# Side-chain replacements in a minibinder against a surface-adhesin protein E-like target

The target was a surface-adhesin protein E-like domain-containing protein from Pasteurellaceae, and the sequence used may be one domain of it. Its site consisted mainly of strands and loops, with hydrophobic side chains lying among charged and polar ones.

Target sequence: MKRFVTLTLISLFCIGCSQPKLLQNQELPQQDRYLKVLNGQDPLYLDKSSIRVNSDNSNELSYYLITNISSSDRALKGTSMKKLTTVNCADKTAILSANNQFEVYTQFFAQGEKLFDIPEKAQKIEMQNTTPLSLISAKVCQYAGKKFGEKENAFIEMQKNLGKQ

Starting minibinder, 63 residues: MREEIKKILEEILKEYQEKAGDVSSEFNKDGLPWEQDEELRKKLRFYLDEVKEVYRILKKYFG

The predicted pose of the binder on its target:
């Protein structure tokens, strides 16, 4: 006599153990780590692995933006600039300029030696909804599981335009 | 003589670093990365090119 109470239970093994986590301080391949957010001769990248939550304010995130310098035919060619940026995801309309971490490195993607700092003044910035920094910050908040208004569609449209430049 | 030249170069370095910082702060006011404003981007690069050259000279000749 056949009992077709099939033991099809073998397929349950992968649902509960492979949830991808937010890309925070993770070792990623380089092409997955850096999201190009502005095209051009000196492209701007978001370093997704740099996204961190401020321990003193869970709505405050920090991240690095990196510009690789290809367009200069002088001393900066082949260097990169790394800028610390903060966002308050609850405030939806502001980017807090990072305190002084704007650095120049000898190689692309902030590799090699730090050459010098750029003494940028910290400032609070109230973003317009369509600015590139506002859209980047909305995406960063999304990566951390925070809402930043309804800017995700505009960020997707900005990324589509990178392919057309 | 040599110390006076080093001091002058250090003052030039500081001045151009501060000018680069001022330009960068101007980008932040509009929520634009420096790459989208060609005039400001070129101005920032000019100051940073000069900073890097002065820094290279200082490191090479004055340690």
């Amino acid at each position: 006599m056949k009992r077709f109470v099939t033991l099809t239970l073998i397929s349950l093994f992968c649902i509960g153990c492979s949830q991808p986590k937010l890309l925070q301080n993770q070792e990623l391949p380089q092409q997955d780590r850096y999201l190009k957010v502005l095209n051009g001769q000196d492209p701007l990248y978001l370093d997704k692995s740099s996204i961190r939550v401020n321990s003193d304010n869970s709505n405050e995130l920090s991240y690095y933006l990196i510009t690789n310098i290809s367009s200069s035919d002088r001393a900066l060619k082949g260097t990169s600039m790394k800028k610390l940026t903060t966002v308050n995801c609850a405030d939806k309309t502001a980017i807090l300029s990072a305190n002084n971490q704007f650095e120049v490195y000898t190689q692309f993607f902030a590799q090699g030696e730090k050459l010098f700092d750029i003494p940028e003044k910290a400032q609070k910035i109230e973003m317009q909804n369509t600015t590139p920094l506002s859209l980047i910050s909305a995406k960063v908040c999304q990566y951390a599981g925070k809402k930043f208004g309804e800017k995700e569609n505009a960020f997707i449209e900005m990324q589509k335009n990178l392919g057309k430049q | 003589m040599r110390e006076e030249i080093k001091k002058i170069l250090e003052e030039i370095l500081k001045e151009y670093q501060e000018k680069a910082g001022d330009v960068s702060s101007e980008f932040n006011k509009d929520g634009l990365p420096w790459e989208q404003d060609e005039e400001l981007r070129k101005k920032l690069r000019f100051y940073l090119d000069e900073v890097k050259e002065v820094y290279r000279i200082l490191k090479k000749y004055f340690g």

The binder met the site with two helices and the loop between them. All structures and binding outcomes here came from a structure prediction model, and none was measured.

## S24F

Binder Ser24, in helix 1, lay against target Phe102 and hydrogen-bonded to target Glu120. With phenylalanine there, predicted binding was far weaker than for the start. The mutant could not be placed reliably, but the ring probably needed more room than was available, and it had no hydroxyl to offer Glu120.

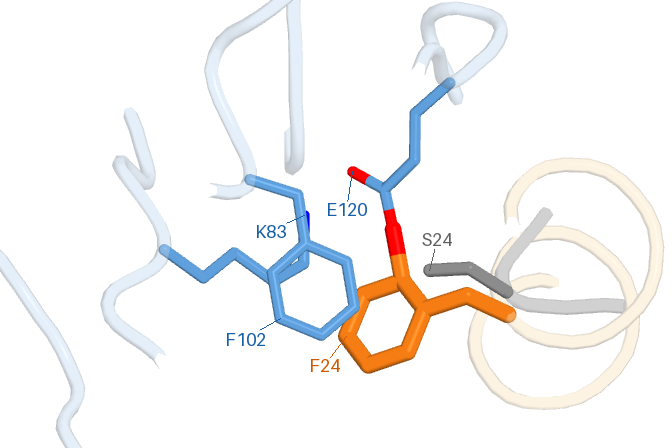
S24F near target Lys83, Phe102 and Glu120, with the old side chain gray, the new one orange and target residues blue. Here and below, any dashes link polar atoms that lie close in one sampled model; the text goes by what most predictions agree on, which may be fewer bonds.

## N28R

One turn along, binder Asn28 hydrogen-bonded to target Glu120 and touched target Gln123 and Ile125. The arginine mutant ranked worse than the start. Its binding geometry was uncertain, though the long guanidinium-tipped chain may have been awkward to fit where a short amide had sat.

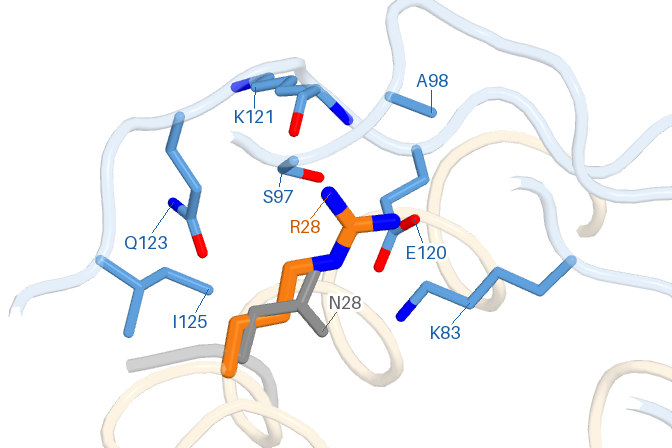
N28R laid onto the earlier pose, with target residues including Glu120, Gln123 and Ile125.

## A20F

Binder Ala20, also in helix 1, only grazed target Ile118. Phenylalanine was predicted to be strongly deleterious. No dependable complex emerged, and a plausible reading was that the gap beside alanine was too narrow for a ring.

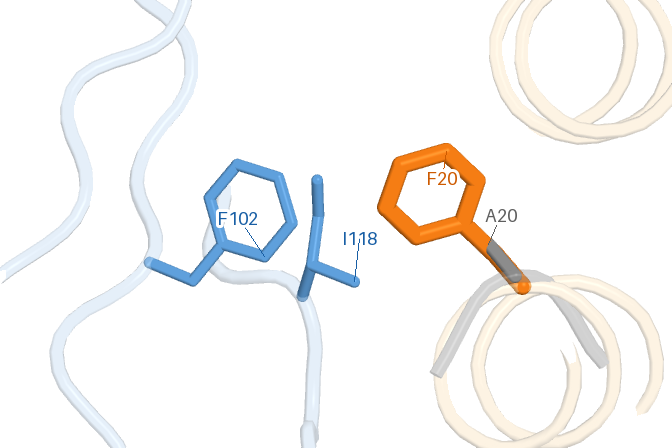
A20F laid onto the earlier pose, beside target Phe102 and Ile118.

## S24E

This replacement put glutamate at binder Ser24, the neighbour of target Phe102 and Glu120. It underperformed badly in silico, and the start remained the running best. The placement was again unresolved. Repulsion from Glu120 may have contributed, but the similar result with phenylalanine suggested a shared cause in added bulk or the missing hydroxyl.

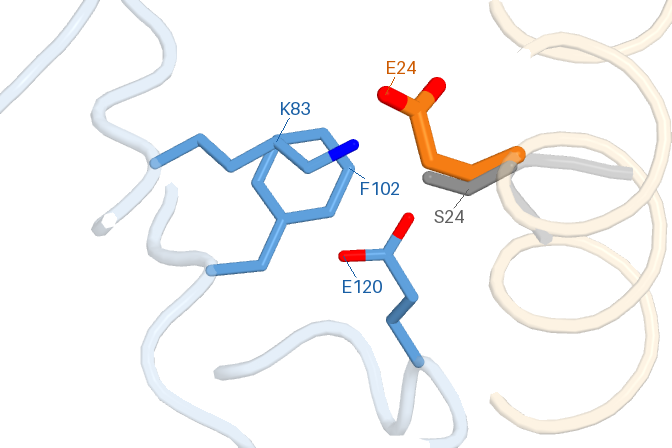
S24E laid onto the earlier pose, with target Lys83, Phe102 and Glu120.

## K52I

Binder Lys52, in helix 2, hydrogen-bonded to the backbone of target Ala75 and rested against target Ala75, Thr79, Leu115 and Phe116. Isoleucine was predicted to be beneficial, and this mutant became the running best.

Ile52 gave up the hydrogen bond and Thr79, kept the other neighbours and added target Leu76. Elsewhere, binder Glu53 gained a salt bridge to target Arg74, while binder Arg45 and Tyr55 settled against target Ser71 and Leu115, respectively. This largely nonpolar patch probably suited a compact hydrocarbon better than a flexible, charged chain.

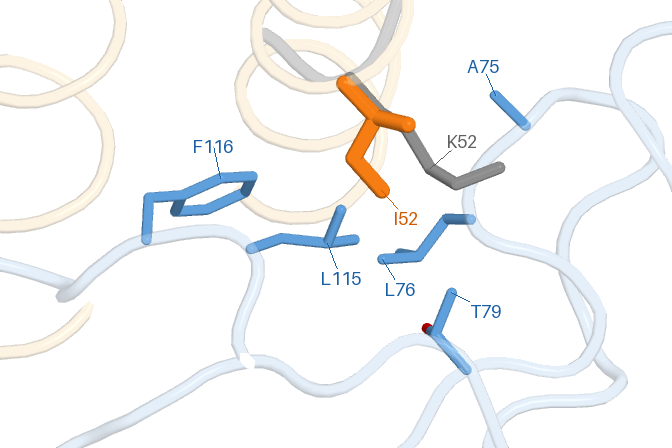
K52I with target Ala75, Leu76, Thr79, Leu115 and Phe116, the old binder laid onto the new pose.

## F46E

Binder Phe46, in helix 2, made only glancing contact with target Arg74. Glutamate was predicted to be neutral and was not kept. It too merely brushed Arg74 and formed no salt bridge, which suggested that the position was too peripheral to exploit the opposite charge.

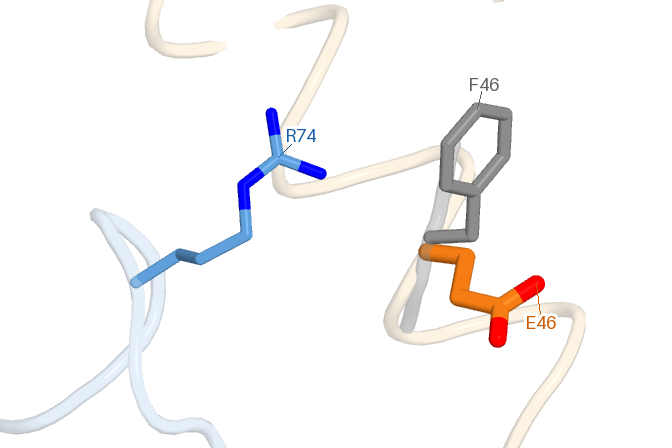
F46E beside target Arg74.

## I52W

In the running best, binder Ile52 sat among target Ala75, Leu76, Leu115 and Phe116. Tryptophan ranked worse, so isoleucine stayed. Trp52 hydrogen-bonded to the Ala75 backbone but lost Leu76. Binder Leu48 also parted from target Phe116, and the salt bridge from binder Glu53 to target Arg74 disappeared. The large indole seemed to disturb the surrounding fit by more than its hydrogen bond repaid.

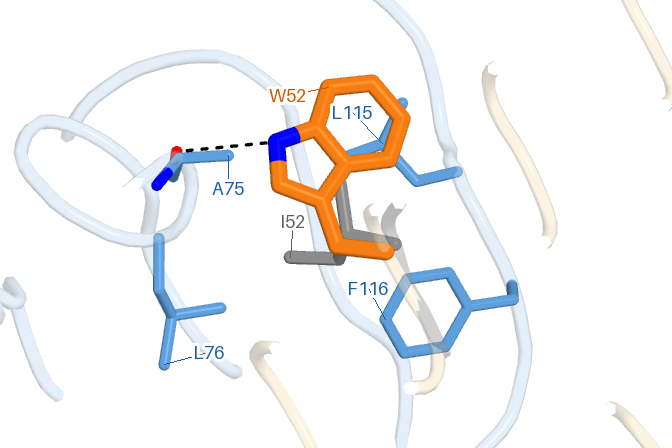
I52W with target Ala75, Leu76, Leu115 and Phe116, the old binder laid onto the new pose.

## E35Q

Glu35, in the binder's loop, lightly touched target Leu38 in the running best. The glutamine mutant outperformed that design in silico, making E35Q/K52I the running best.

Gln35 lay against target Asp42 and hydrogen-bonded to its backbone and to target Thr67. Nearby, binder Pro33 reached target Leu44 and binder Trp34 reached Asp42, while binder Ser25 gained a backbone hydrogen bond with target Gln123. Glutamine resembles glutamate in size but is uncharged and can donate hydrogen bonds, which likely let the loop settle beside the acidic Asp42.

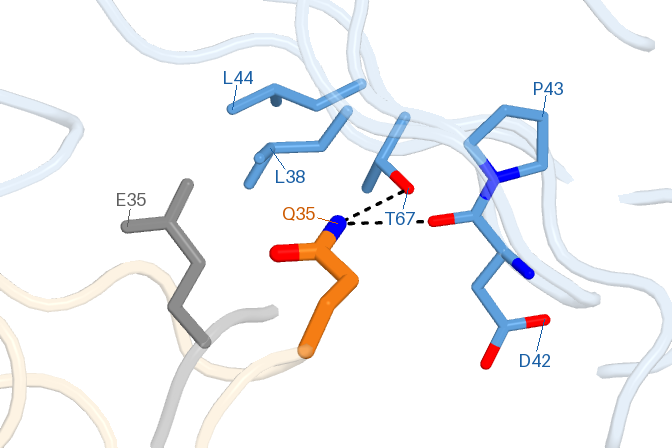
E35Q with target residues including Leu38, Asp42 and Thr67, the old binder laid onto the new pose.

## A20I

Isoleucine replaced binder Ala20, which had marginal contact with target Ile118. Predicted binding was weaker. Ile20 did engage target Phe102 and Ile118, but binder Leu48 lost Ile118, and binder Gln17 traded its hydrogen bond to the target Asp117 backbone for contact with Ile118. Together with A20F, this suggested that bulk here crowded the interface.

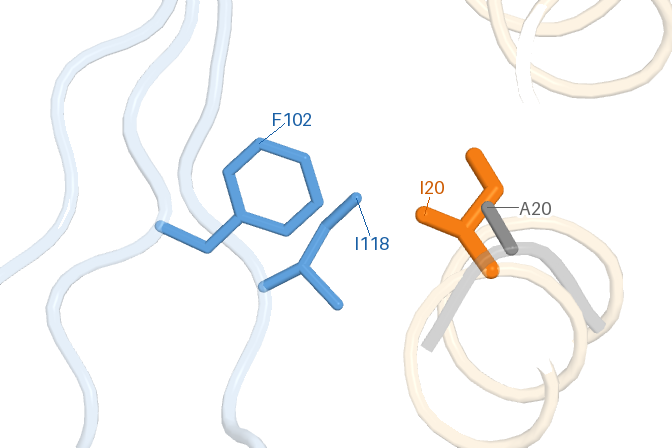
A20I beside target Phe102 and Ile118.

## R56H

Binder Arg56, late in helix 2, scarcely reached target Ala75. The histidine mutant ranked about level with the running best and was not carried forward. His56 only skimmed target Leu115, so neither side chain appeared to contribute much.

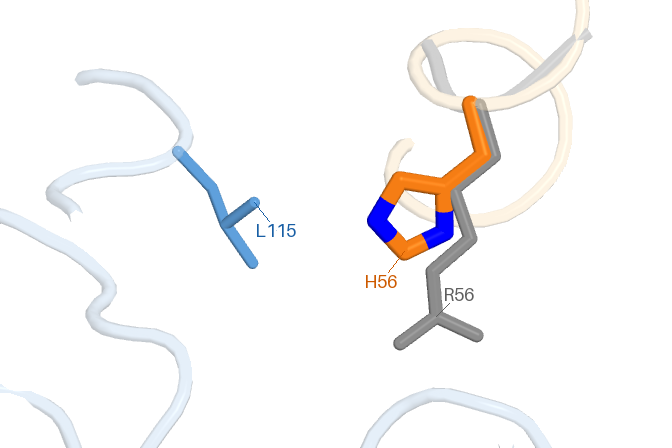
R56H near target Leu115, the old binder laid onto the new pose.

## F46Y

This replacement added a hydroxyl to binder Phe46, at the fringe of target Arg74. It was predicted to be harmless but brought no gain, and phenylalanine was retained. Tyr46 touched Arg74 just as faintly, its hydroxyl apparently finding no partner on the target.

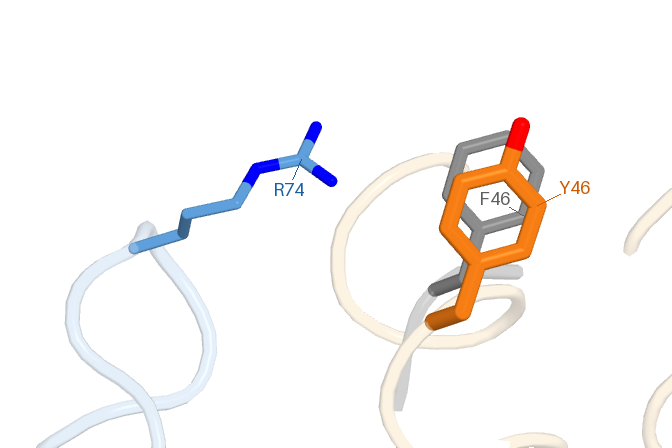
F46Y beside target Arg74.

## F46I

Binder Phe46, still in faint contact with target Arg74, was next changed to isoleucine. The replacement was predicted to be harmful. Ile46 had no persistent target contact, binder Gly31 lost its backbone hydrogen bond to target Leu133, and binder Trp34 left target Asp42.

Since glutamate had been tolerated, removing the ring was an unlikely cause. The beta-branched side chain may have perturbed helix 2 and the adjoining loop, although the local contacts did not explain the result.

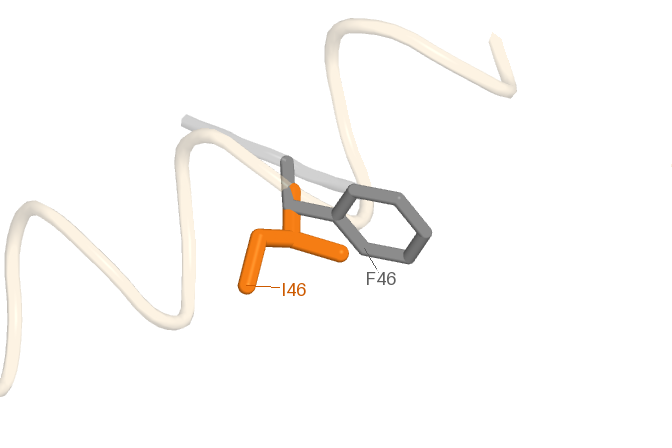
F46I with the old binder laid onto the new pose and no target residue close enough to draw.

## V51A

Binder Val51, in helix 2, leaned on target Phe116. With alanine, predicted binding was stronger, and E35Q/V51A/K52I became the running best.

Ala51 still touched Phe116. Binder Tyr55 now also met that ring and hydrogen-bonded to the backbone of target Leu115, although binder Gln17 lost its bond to the target Asp117 backbone. The smaller side chain may have let helix 2 sit more snugly against this strand, and alanine's preference for helices could also have helped.

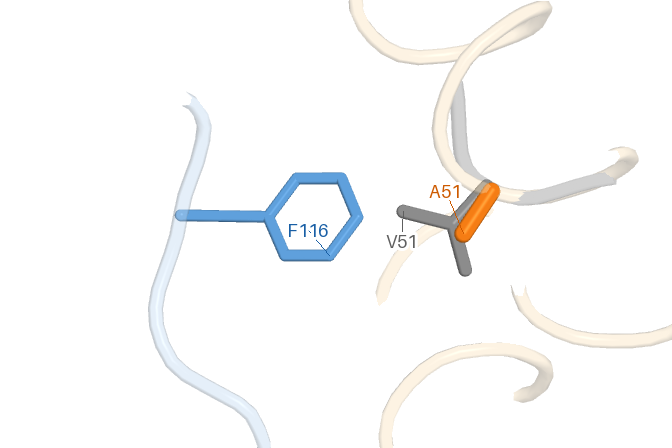
V51A beside target Phe116.

## R45Y

Binder Arg45, in helix 2, hydrogen-bonded to target Ser71 and lay along target Ser71, Ser72 and Leu76. Tyrosine performed about equally in silico, and arginine stayed. Tyr45 kept Leu76, touched target Ile69 and hydrogen-bonded to target Asp42. Binder Arg41 took over the bond to Ser71, and binder Tyr55 gained one to target Glu113. The new interactions plausibly balanced those given up.

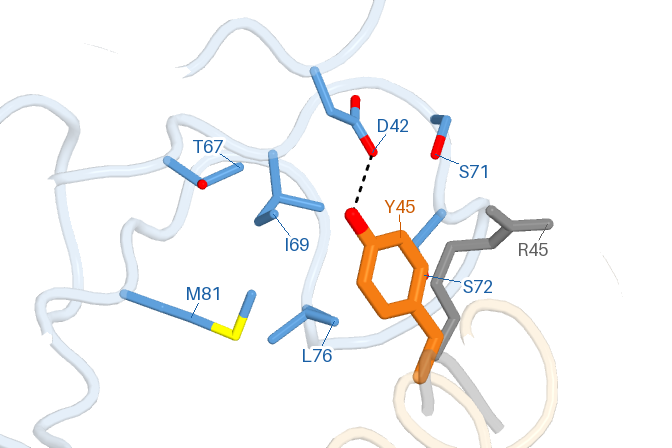
R45Y with target residues including Asp42, Ile69, Ser71, Ser72 and Leu76.

## D30K

Asp30, in the binder's loop, just brushed target Thr131. Reversing its charge was predicted to be neutral, leaving the running best unchanged. Lys30 found no lasting partner on the target, consistent with a position facing mostly solvent.

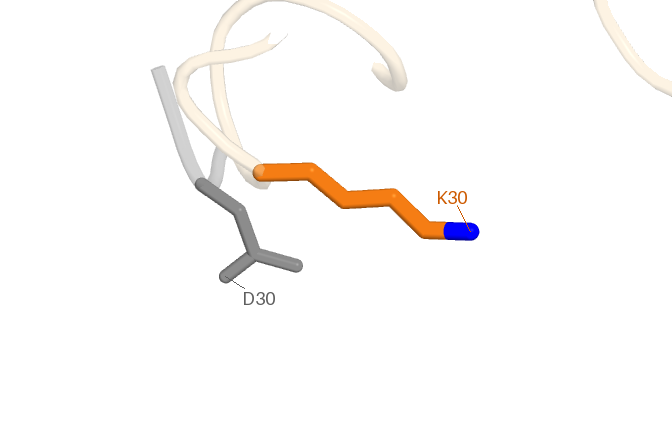
D30K, with no target residue close enough to draw.

## N28K

In the running best, binder Asn28 hydrogen-bonded to target Lys83, Glu120 and Gln123. The lysine mutant ranked about the same and was not adopted. Lys28 held no stable target contact, and the backbone bond between binder Gly31 and target Leu133 was lost, while binder Leu32 gained contact with target Leu44.

The asparagine's hydrogen bonds therefore seemed dispensable in this background. The earlier penalty for arginine might have reflected its bulkier tip or the different parent design, and the contacts could not distinguish these.

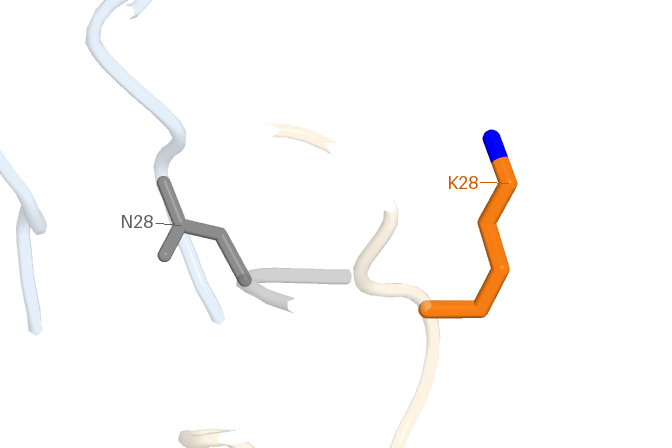
N28K with the old binder laid onto the new pose and no target residue close enough to draw.

## E35Q/V51A/K52I

The best design overall carried E35Q/V51A/K52I. It ranked far better than the start, and its interface was predicted with confidence.

Final sequence: MREEIKKILEEILKEYQEKAGDVSSEFNKDGLPWQQDEELRKKLRFYLDEAIEVYRILKKYFG

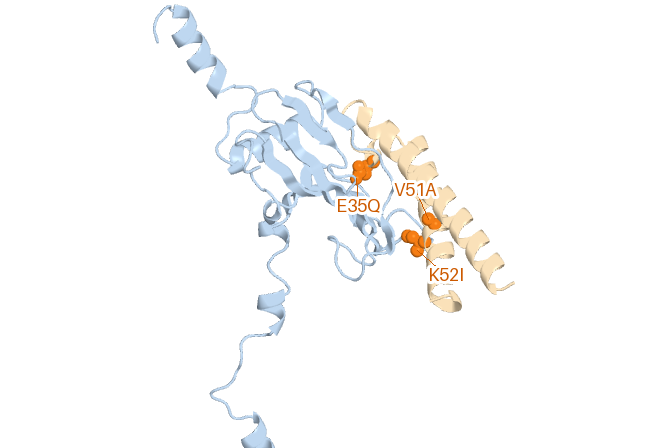
The final complex, with the target pale blue, the binder pale orange and the E35Q/V51A/K52I side chains as orange spheres.

In helix 2, the predictions favored compact nonpolar side chains. Binder Leu48, Ala51 and Ile52 together covered target Leu76, Met81, Leu115, Phe116 and Ile118, with binder Tyr55 alongside. Alanine was preferred to valine at 51, and isoleucine to lysine or tryptophan at 52. Binder Asp49 hydrogen-bonded to the target loop around Ala75, binder Glu50 and Glu53 paired with target Arg74, and binder Arg41 paired with target Asp42, though these positions were never varied.

In the binder's loop, Leu32, Pro33 and Trp34 supplied the modelled packing, and the predictions favored a neutral amide over an acid at 35, beside target Asp42. In helix 1 they favored small residues facing target Ile118, Phe102 and Glu120, namely alanine at 20 and serine at 24.

Binder positions 30, 45 and 56 tolerated the replacements tried. The predictions argued against larger side chains at 20 or 24, arginine at 28 and isoleucine at 46.